User: The target is integration host factor subunit alpha, from Alphaproteobacteria.

Target sequence: MTERTITRADLADALYKHLGLSRSESADLVELVLNTMTDQIVAGNTVKISGFGAFEVRQKGERIGRNPKTGVEVPITPRKVLTFRASHLLKEKMNKSS

Starting antibody Fv, with heavy (HC) and light (LC) chains each numbered sequentially: VH: QVQLVQSGAEVKKPGSSVKVSCKASGGTFLTYVISWVRQAPGQGLEWMGWILIIVDITNYAQKFQGRVIITADESSNTAYMELNSLKSEDTAVYYCAKDHVSKDRETGRFRYTYLGIWGQGTMVTVSS VL: DIVLTQTPLSLPVSLGDQASISCRSSQSLLHSNGNTYLHWYLQKPGQSPKLLIYKVSNRASGVPDRFSGSGSGTDFTLKISRVEAEDLGVYFCSQTLKSQPTTFGAGTKLELK

Structure prediction before any mutation:
């Protein structure tokens, strides 16, 4: 069994084969989808894809970290965290026995 | 040429639901982003939400969250907007429109820029 | 949400007049990519809105050169150098700075005196 990393090119190839678009149009569509998701995630919105899962944004608050050698405290700035939750249907598909 | 043709006018009672259709012709429907915009009589335009059809991603204006459902059926090249729990304030013309998407030359990223192609509108009247 | 404020709300004119419509945004519409995402639509009586100007100053296909758009940041202007009967209707500004929510100005009705 060979493990592979699926890339944007593999997604574009799948669209080319399925939709009858040109290779250029298929690549552009993959970019459109990814850019759309990116814009929503940056805005702090949830991206839910039916039957697949949801990408959710949380914000971690500012907190204080400590250098373990010196004991000097430094602030850890607030940041956004992106999480993914698989849909029930995707989890079922992942766990089906052959 | 892409064209959008909407379903006919509807008269509804408060508390009921309406589902407006928007049939596309020309081009490749699955690749579209369709927005829904409404206009109450004598009023301005109010964006309700959009659907990116190929991955079934929707986003709704906060005002309509929980009441609006935007869907698409690729087999019929038709998008739908369903608005539930209707009130008299929902009396309006409802438009579907196809978003224009352009690629930025410098970054290669895509952006929605404007609503380029509009359906003819569907009047929905909510009265008791 | 980004609020767009149009002035005036009603603009009575005579044919041949110059007309000017203002749109002010509650925040800058300049994107980090250098583009400003402010657009203008015309809705003639009984019709769907139609695009006139996109990204401040670019005329849509088939729009006469008597229409021009200008502005930057938060303040934008649509000008009509000589109003014709076909120009009557309601003009809306709109912004797409963030993919959503798209917002519109309240509209400016261009009408005969």
């Amino acid at each position: 069994m060979t493990e592979r990393t699926i890339t944007r090119a593999d997604l574009a190839d799948a669209l080319y084969k399925h939709l009858g678009l040109s290779r250029s149009e298929s690549a552009d569509l993959v970019e459109l989808v990814l850019n759309t998701m990116t814009d929503q995630i940056v805005a702090g919105n949830t991206v839910k894809i039916s039957g697949f899962g949801a990408f959710e944004v949380r914000q971690k608050g500012e907190r204080i970290g400590r250098n373990p050698k010196t004991g000097v405290e430094v602030p850890i700035t607030p940041r956004k965290v992106l999480t993914f939750r698989a849909s029930h249907l995707l989890k079922e598909k992942m766990n089906k026995s052959s | 040429q892409v064209q959008l043709v909407q379903s006919g006018a509807e008269v509804k009672k408060p508390g009921s639901s309406v589902k407006v259709s928007c049939k596309a012709s020309g081009g490749t429907f699955l690749t579209y982003v369709i927005s829904w915009v409404r206009q109450a009589p004598g009023q301005g335009l109010e964006w309700m939400g959009w659907i990116l059809i190929i991955v079934d991603i929707t986003n709704y204006a906060q005002k309509f969250q929980g009441r609006v459902i935007i869907t698409a059926d690729e087999s019929s090249n038709t998008a739908y907007m369903e608005l539930n729990s209707l009130k008299s304030e929902d009396t309006a013309v409802y438009y579907c429109a196809k978003d224009h998407v352009s690629k930025d030359r410098e970054t290669g990223r895509f952006r929605y820029t404007y609503l380029g192609i509009w359906g003819q509108g569907t009047m929905v009247t909510v009265s008791s | 949400d980004i609020v767009l404020t149009q002035t005036p709300l009603s603009l009575p004119v005579s044919l041949g007049d110059q007309a000017s419509i203002s749109c002010r945004s509650s925040q800058s519409l300049l994107h980090s990519n250098g583009n400003t995402y402010l657009h203008w639509y015309l809705q003639k009586p009984g019709q769907s809105p139609k695009l006139l100007i996109y990204k401040v100053s670019n005329r849509a296909s088939g729009v006469p050169d008597r229409f021009s758009g200008s502005g930057s940041g938060t303040d934008f202007t649509l000008k009509i150098s000589r109003v014709e009967a076909e120009d009557l209707g309601v003009y809306f500004c709109s912004q797409t700075l963030k993919s959503q929510p798209t917002t519109f100005g309240a509209g400016t009705k261009l009408e005969l005196k």

Advisor: Every structure and outcome here is a model's prediction, and none is a laboratory measurement.

User: What happens with HC I57W and LC S99D?

Advisor: Predicted affinity falls sharply. HC I57, in CDR-H2, originally rests against target M37, V47 and I49, while LC S99, in CDR-L3, has no stable partner. The variant cannot be placed reliably on the target. Tryptophan may be too bulky for that hydrophobic patch, but the new negative charge could also be responsible.

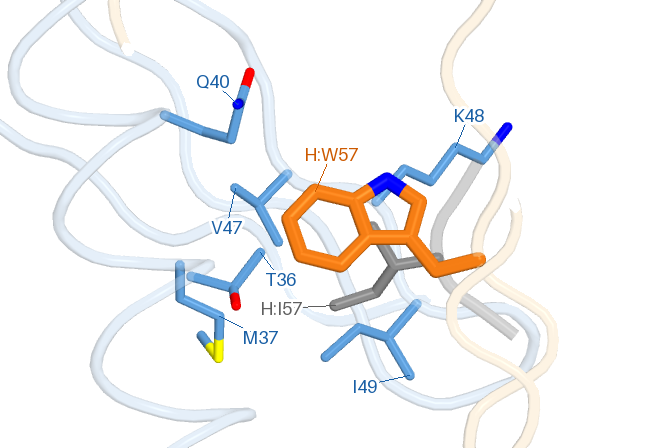
HC I57W near target T36, M37, Q40, V47, K48 and I49, with the old side chain gray, the new one orange and target residues blue. Each close-up shows one of several predicted models, with close polar atoms joined by dashes; the text counts only contacts that most of the models share.

User: What about HC Y112A with LC S99G?

Advisor: This variant comes out behind the starting design in the prediction. HC Y112, in CDR-H3, lies against target L32 and T36 and hydrogen-bonds to T36. Alanine keeps none of this, and LC position 99 stays unengaged. Elsewhere, HC L52 gains target L32 while HC I57 loses target I49. Removing the ring may contribute, as may a more flexible LC loop.

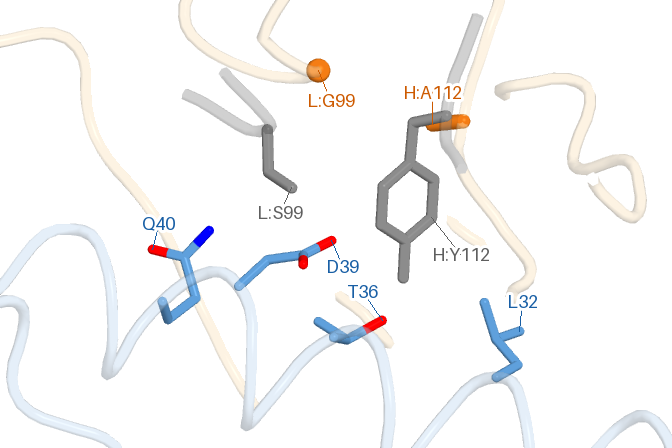
HC Y112A and LC S99G near target L32, T36, D39 and Q40.

User: And HC I54L with LC Q100R?

Advisor: Predicted affinity is essentially unchanged, so the starting design remains the current lead. Leucine keeps this CDR-H2 position's contact with target L29 and adds target L15, without evident benefit. LC position 100 makes no lasting contact as either residue.

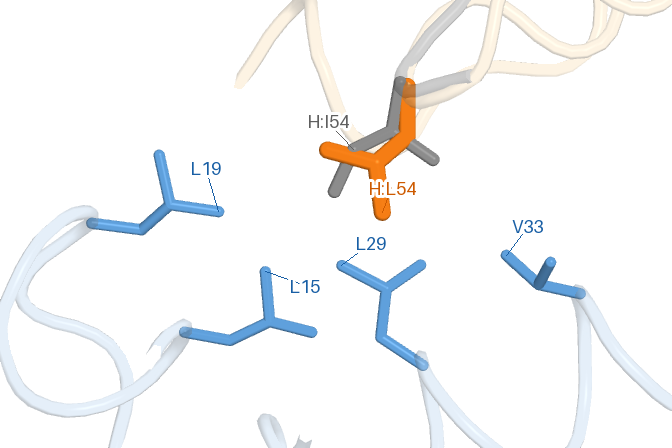
HC I54L beside target L15, L19, L29 and V33.

User: How do HC L52N and HC I57N fare?

Advisor: They are strongly disfavored by the calculation. HC L52 normally covers target V33 and T36, and HC I57 covers target M37, V47 and I49. With both replaced, no dependable binding arrangement emerges. Polar amides probably suit this largely hydrophobic surface poorly, because burying them sacrifices hydrogen bonds to water.

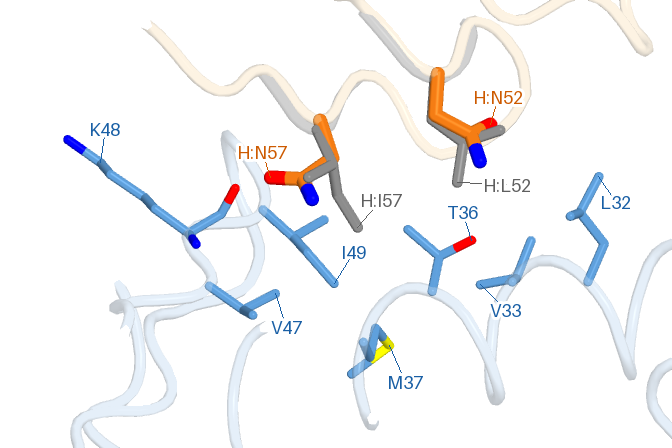
HC L52N and I57N, laid onto the earlier design's pose, near target V33, T36, M37, V47 and I49.

User: What do HC V55F and HC I57L do together?

Advisor: The variant is far less likely to bind, by the model. HC V55 sits against target V33, next to the patch under HC I57, but the new complex is too uncertain to assign contacts. Both replacements remain hydrophobic, suggesting a problem of shape, perhaps crowding by the phenyl ring.

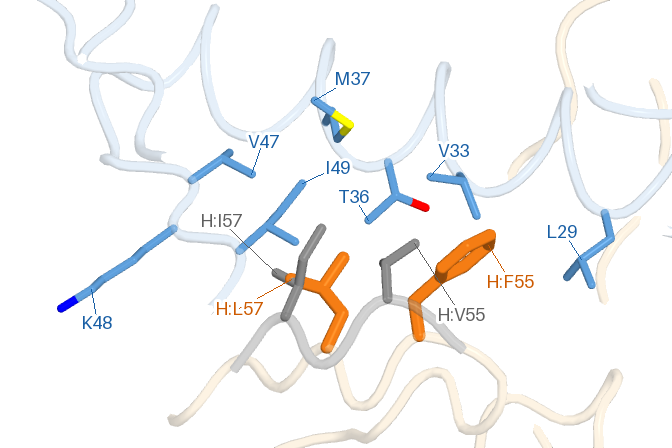
HC V55F and I57L near target L29, V33, M37, V47 and I49.

User: What about HC F110M with HC R111T?

Advisor: Predicted affinity rises, and this variant becomes the current lead. In CDR-H3, methionine retains phenylalanine's packing against target D28, E31 and L32, and its backbone gains a hydrogen bond to target N35. HC R111 only grazes target D39, and threonine has no regular contact. Flexible methionine may let the loop settle against the helix, though neither replacement can be credited alone.

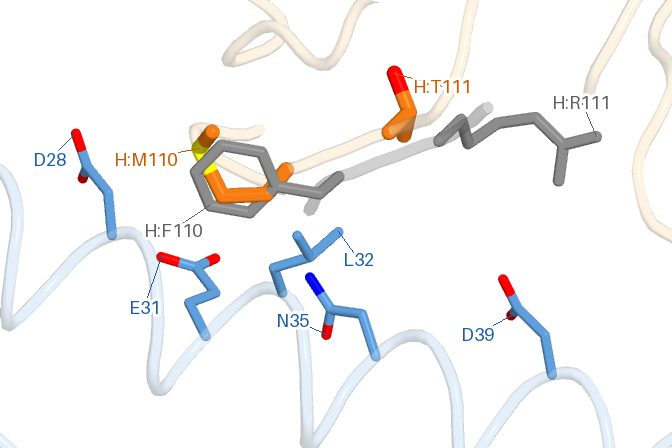
HC F110M and R111T beside target D28, E31, L32, N35 and D39.

User: How about HC L30F with HC R109S?

Advisor: That pair comes out far behind the current lead in the prediction. In CDR-H1, phenylalanine keeps target L19 and adds target L21, while LC K98 picks up target D39. However, HC R109 packs against target N35, hydrogen-bonds to its backbone and forms a salt bridge with target D39, whereas serine merely brushes target E31 and N35. The cost could come from the shortened side chain or from an awkward fit of the ring.

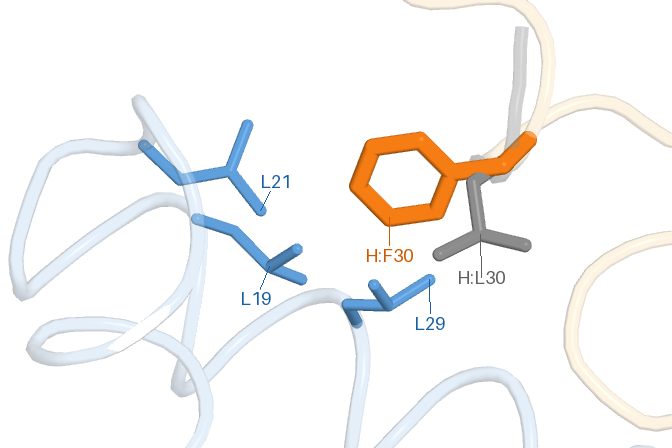
HC L30F beside target L19, L21 and L29.

User: And HC R109E with HC Y112P?

Advisor: The calculation favors this variant, which is carried forward as the current lead. Glutamate still lies against target N35 but gives up arginine's hydrogen bond and salt bridge. Proline keeps target L32 and loses target T36. These losses do not explain the gain, although proline might stiffen CDR-H3 in a useful shape. The salt bridge, at least, appears dispensable here.

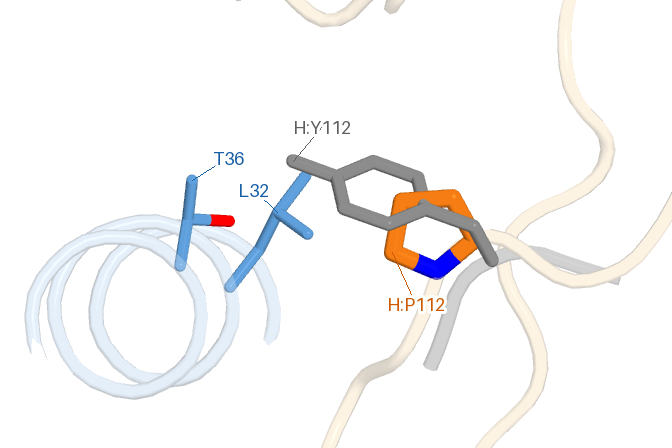
HC Y112P beside target L32 and T36.

User: What does HC I57L do alone?

Advisor: Predicted affinity increases, making this the current lead. Isoleucine touches target V47 and I49 in the preceding design, and leucine touches only V47, so the contacts offer no clear reason. Its different branching may fit the strand more comfortably. This also casts suspicion on HC V55F in the earlier pair, although CDR-H3 differs between the two backgrounds.

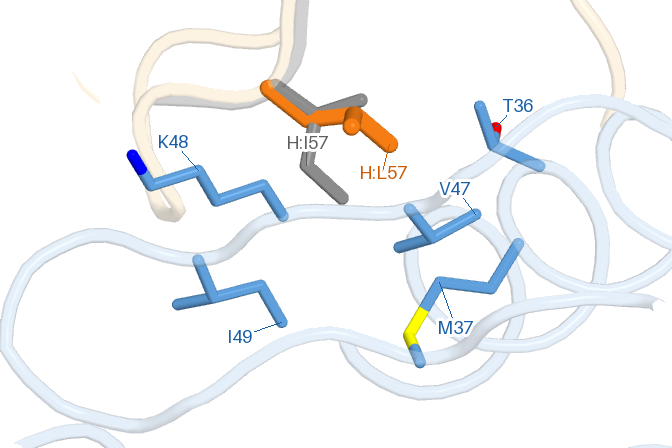
HC I57L near target T36, M37, V47, K48 and I49.

User: What follows from HC L57Q with LC S99D?

Advisor: Binding becomes much less likely, by the model. In the current lead, HC L57 meets target V47, and LC S99 hydrogen-bonds to the backbone of target D39. The variant has no trustworthy placement. Glutamine may spoil the hydrophobic contact, aspartate may be repelled by target D39, or both.

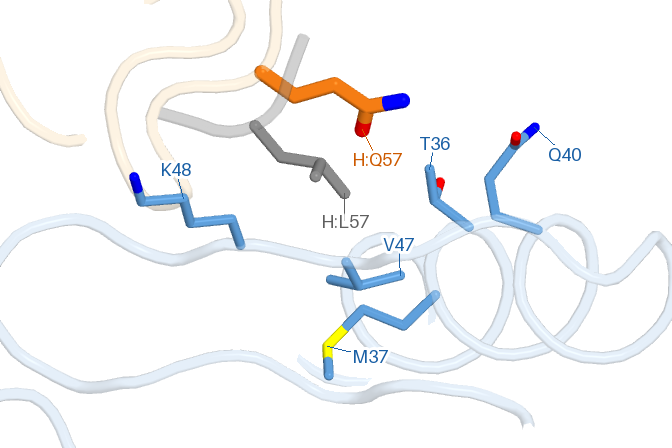
HC L57Q near target T36, M37, Q40, V47 and K48.

User: What about HC D56A?

Advisor: Predicted affinity holds about level, and the replacement is not kept. This CDR-H2 aspartate only skims target K48 and S50, and alanine still skims K48. The carboxylate therefore seems to contribute little.

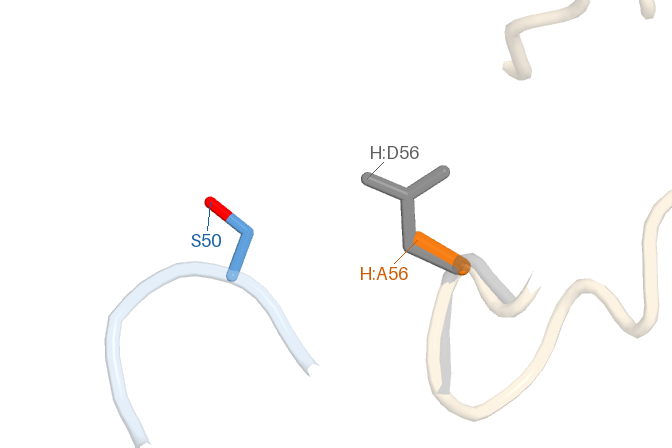
HC D56A beside target S50.

User: And HC D56N with HC L57F?

Advisor: Predicted affinity decreases steeply. Asparagine loses the faint contacts at HC position 56, and phenylalanine lies against target Q40 instead of V47. HC W50 also loses target Q40, and LC S99 loses its hydrogen bond to target D39. Since alanine is tolerated at HC position 56, the likelier cause is the ring displacing its neighbors.

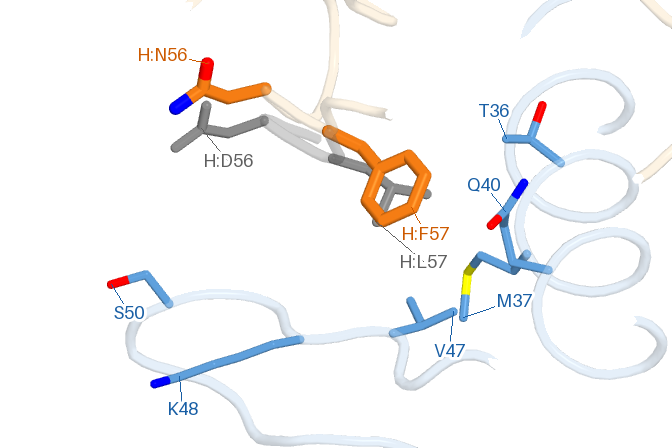
HC D56N and L57F near target T36, M37, Q40, V47, K48 and S50.

User: How do HC I54E and LC K98H compare with the current lead?

Advisor: The calculation heavily disfavors them. HC I54 ordinarily contacts target L29, and LC K98 contacts target D39, but the variant finds no convincing orientation. Burying glutamate against leucine is plausibly costly, though a contribution from histidine cannot be excluded.

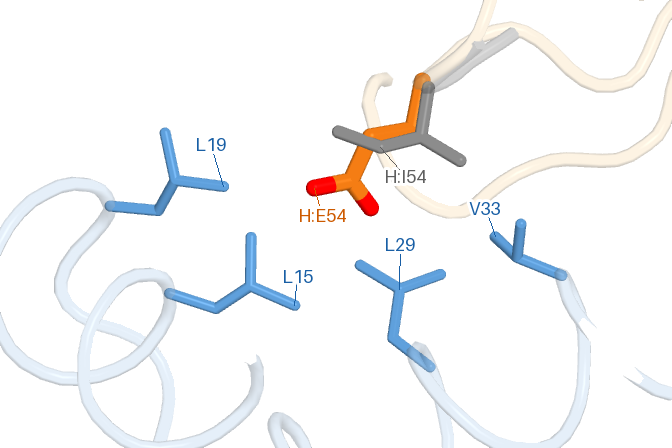
HC I54E, laid onto the earlier design's pose, near target L15, L19, L29 and V33.

User: What about HC P112K with LC K98F?

Advisor: The prediction is roughly a tie, so the current lead stays. Lysine trades proline's packing against target L32 for a glancing touch on target T36. Phenylalanine maintains the LC contact with target D39, and HC N59 gains a hydrogen bond to target Q40. Both replaced positions may be tolerant, or their effects may cancel.

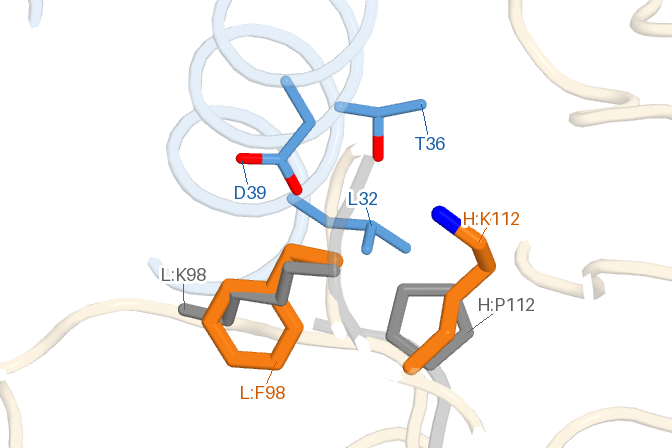
HC P112K and LC K98F near target L32, T36 and D39.

User: What does HC M110L do?

Advisor: Predicted affinity falls. Leucine preserves the packing against target D28, E31 and L32 and the backbone hydrogen bond to target N35, so the contacts leave the drop unexplained. Unbranched methionine may follow the helix surface more closely.

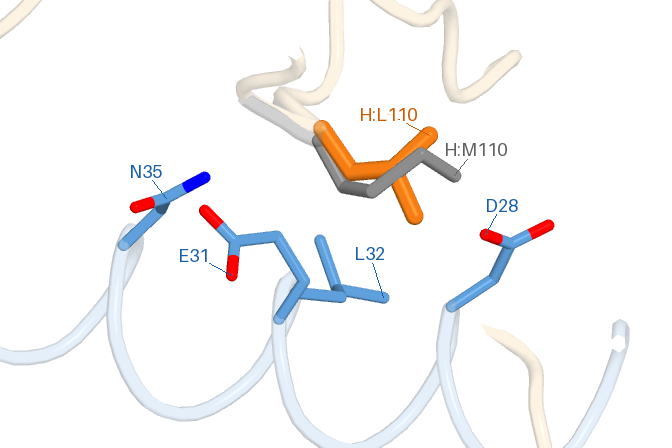
HC M110L beside target D28, E31, L32 and N35.

User: And HC T31W with HC W50Q?

Advisor: This variant lands far behind in the prediction. HC T31, in CDR-H1, nestles against target L21 and L29, while HC W50, in CDR-H2, spans target T36 and Q40. After the replacements, the model cannot settle on an interface. Crowding at the first site and loss of a broad aromatic face at the second are both plausible causes.

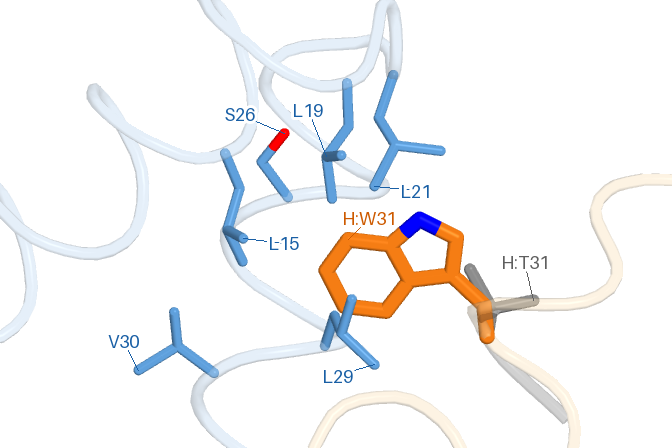
HC T31W, laid onto the earlier design's pose, near target L15, L19, L21, S26, L29 and V30.

User: How about HC L52K with HC N59S?

Advisor: Predicted affinity falls a long way. In the current lead, HC L52 sits against target L32, V33 and T36, and HC N59 meets target Q40. The variant's position is too uncertain to describe. A charge in the hydrophobic center is the likelier problem, although serine may also fall short of target Q40.

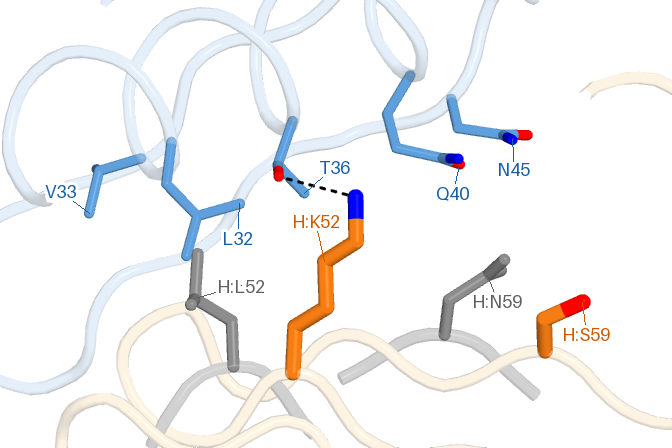
HC L52K and N59S near target L32, V33, T36, Q40 and N45.

User: Which design is best overall?

Advisor: It is the one carrying HC I57L, R109E, F110M, R111T and Y112P, with the LC unchanged. By the model, it is far more likely to bind than the starting design, and its interface is predicted with confidence.

Its sequence: VH: QVQLVQSGAEVKKPGSSVKVSCKASGGTFLTYVISWVRQAPGQGLEWMGWILIIVDLTNYAQKFQGRVIITADESSNTAYMELNSLKSEDTAVYYCAKDHVSKDRETGEMTPTYLGIWGQGTMVTVSS VL: DIVLTQTPLSLPVSLGDQASISCRSSQSLLHSNGNTYLHWYLQKPGQSPKLLIYKVSNRASGVPDRFSGSGSGTDFTLKISRVEAEDLGVYFCSQTLKSQPTTFGAGTKLELK

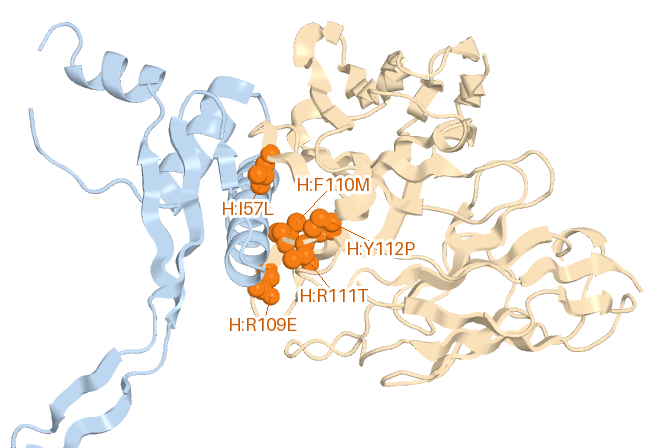
The whole final complex, with the target pale blue, the binder pale orange and side chains that differ from the start as orange spheres.

User: What does this target want from a binder?

Advisor: The predictions favor medium-sized aliphatic side chains in CDR-H2, with HC L52, I54, V55 and L57 covering target L29, L32, V33, T36 and V47. Leucine is preferred over isoleucine at HC position 57. Around this core, the favored design keeps aromatic HC W50 against target T36 and Q40, and modestly sized HC T28, L30 and T31 over target L19, L21 and L29.

In CDR-H3, the calculation prefers methionine over leucine at HC position 110, and favors HC E109 and P112 as a pair, against target N35 and L32. HC V101 also contacts target L32, and HC K103 forms a salt bridge with target D28, though neither is varied. LC K98 and S99 meet target D39, while HC D56 appears dispensable.

The predictions argue against polar or charged residues in the aliphatic core, larger rings at HC positions 30, 31, 55 and 57, and aspartate at LC position 99. Those warnings all come from paired replacements, so the overall pattern is firmer than the verdict on any single position.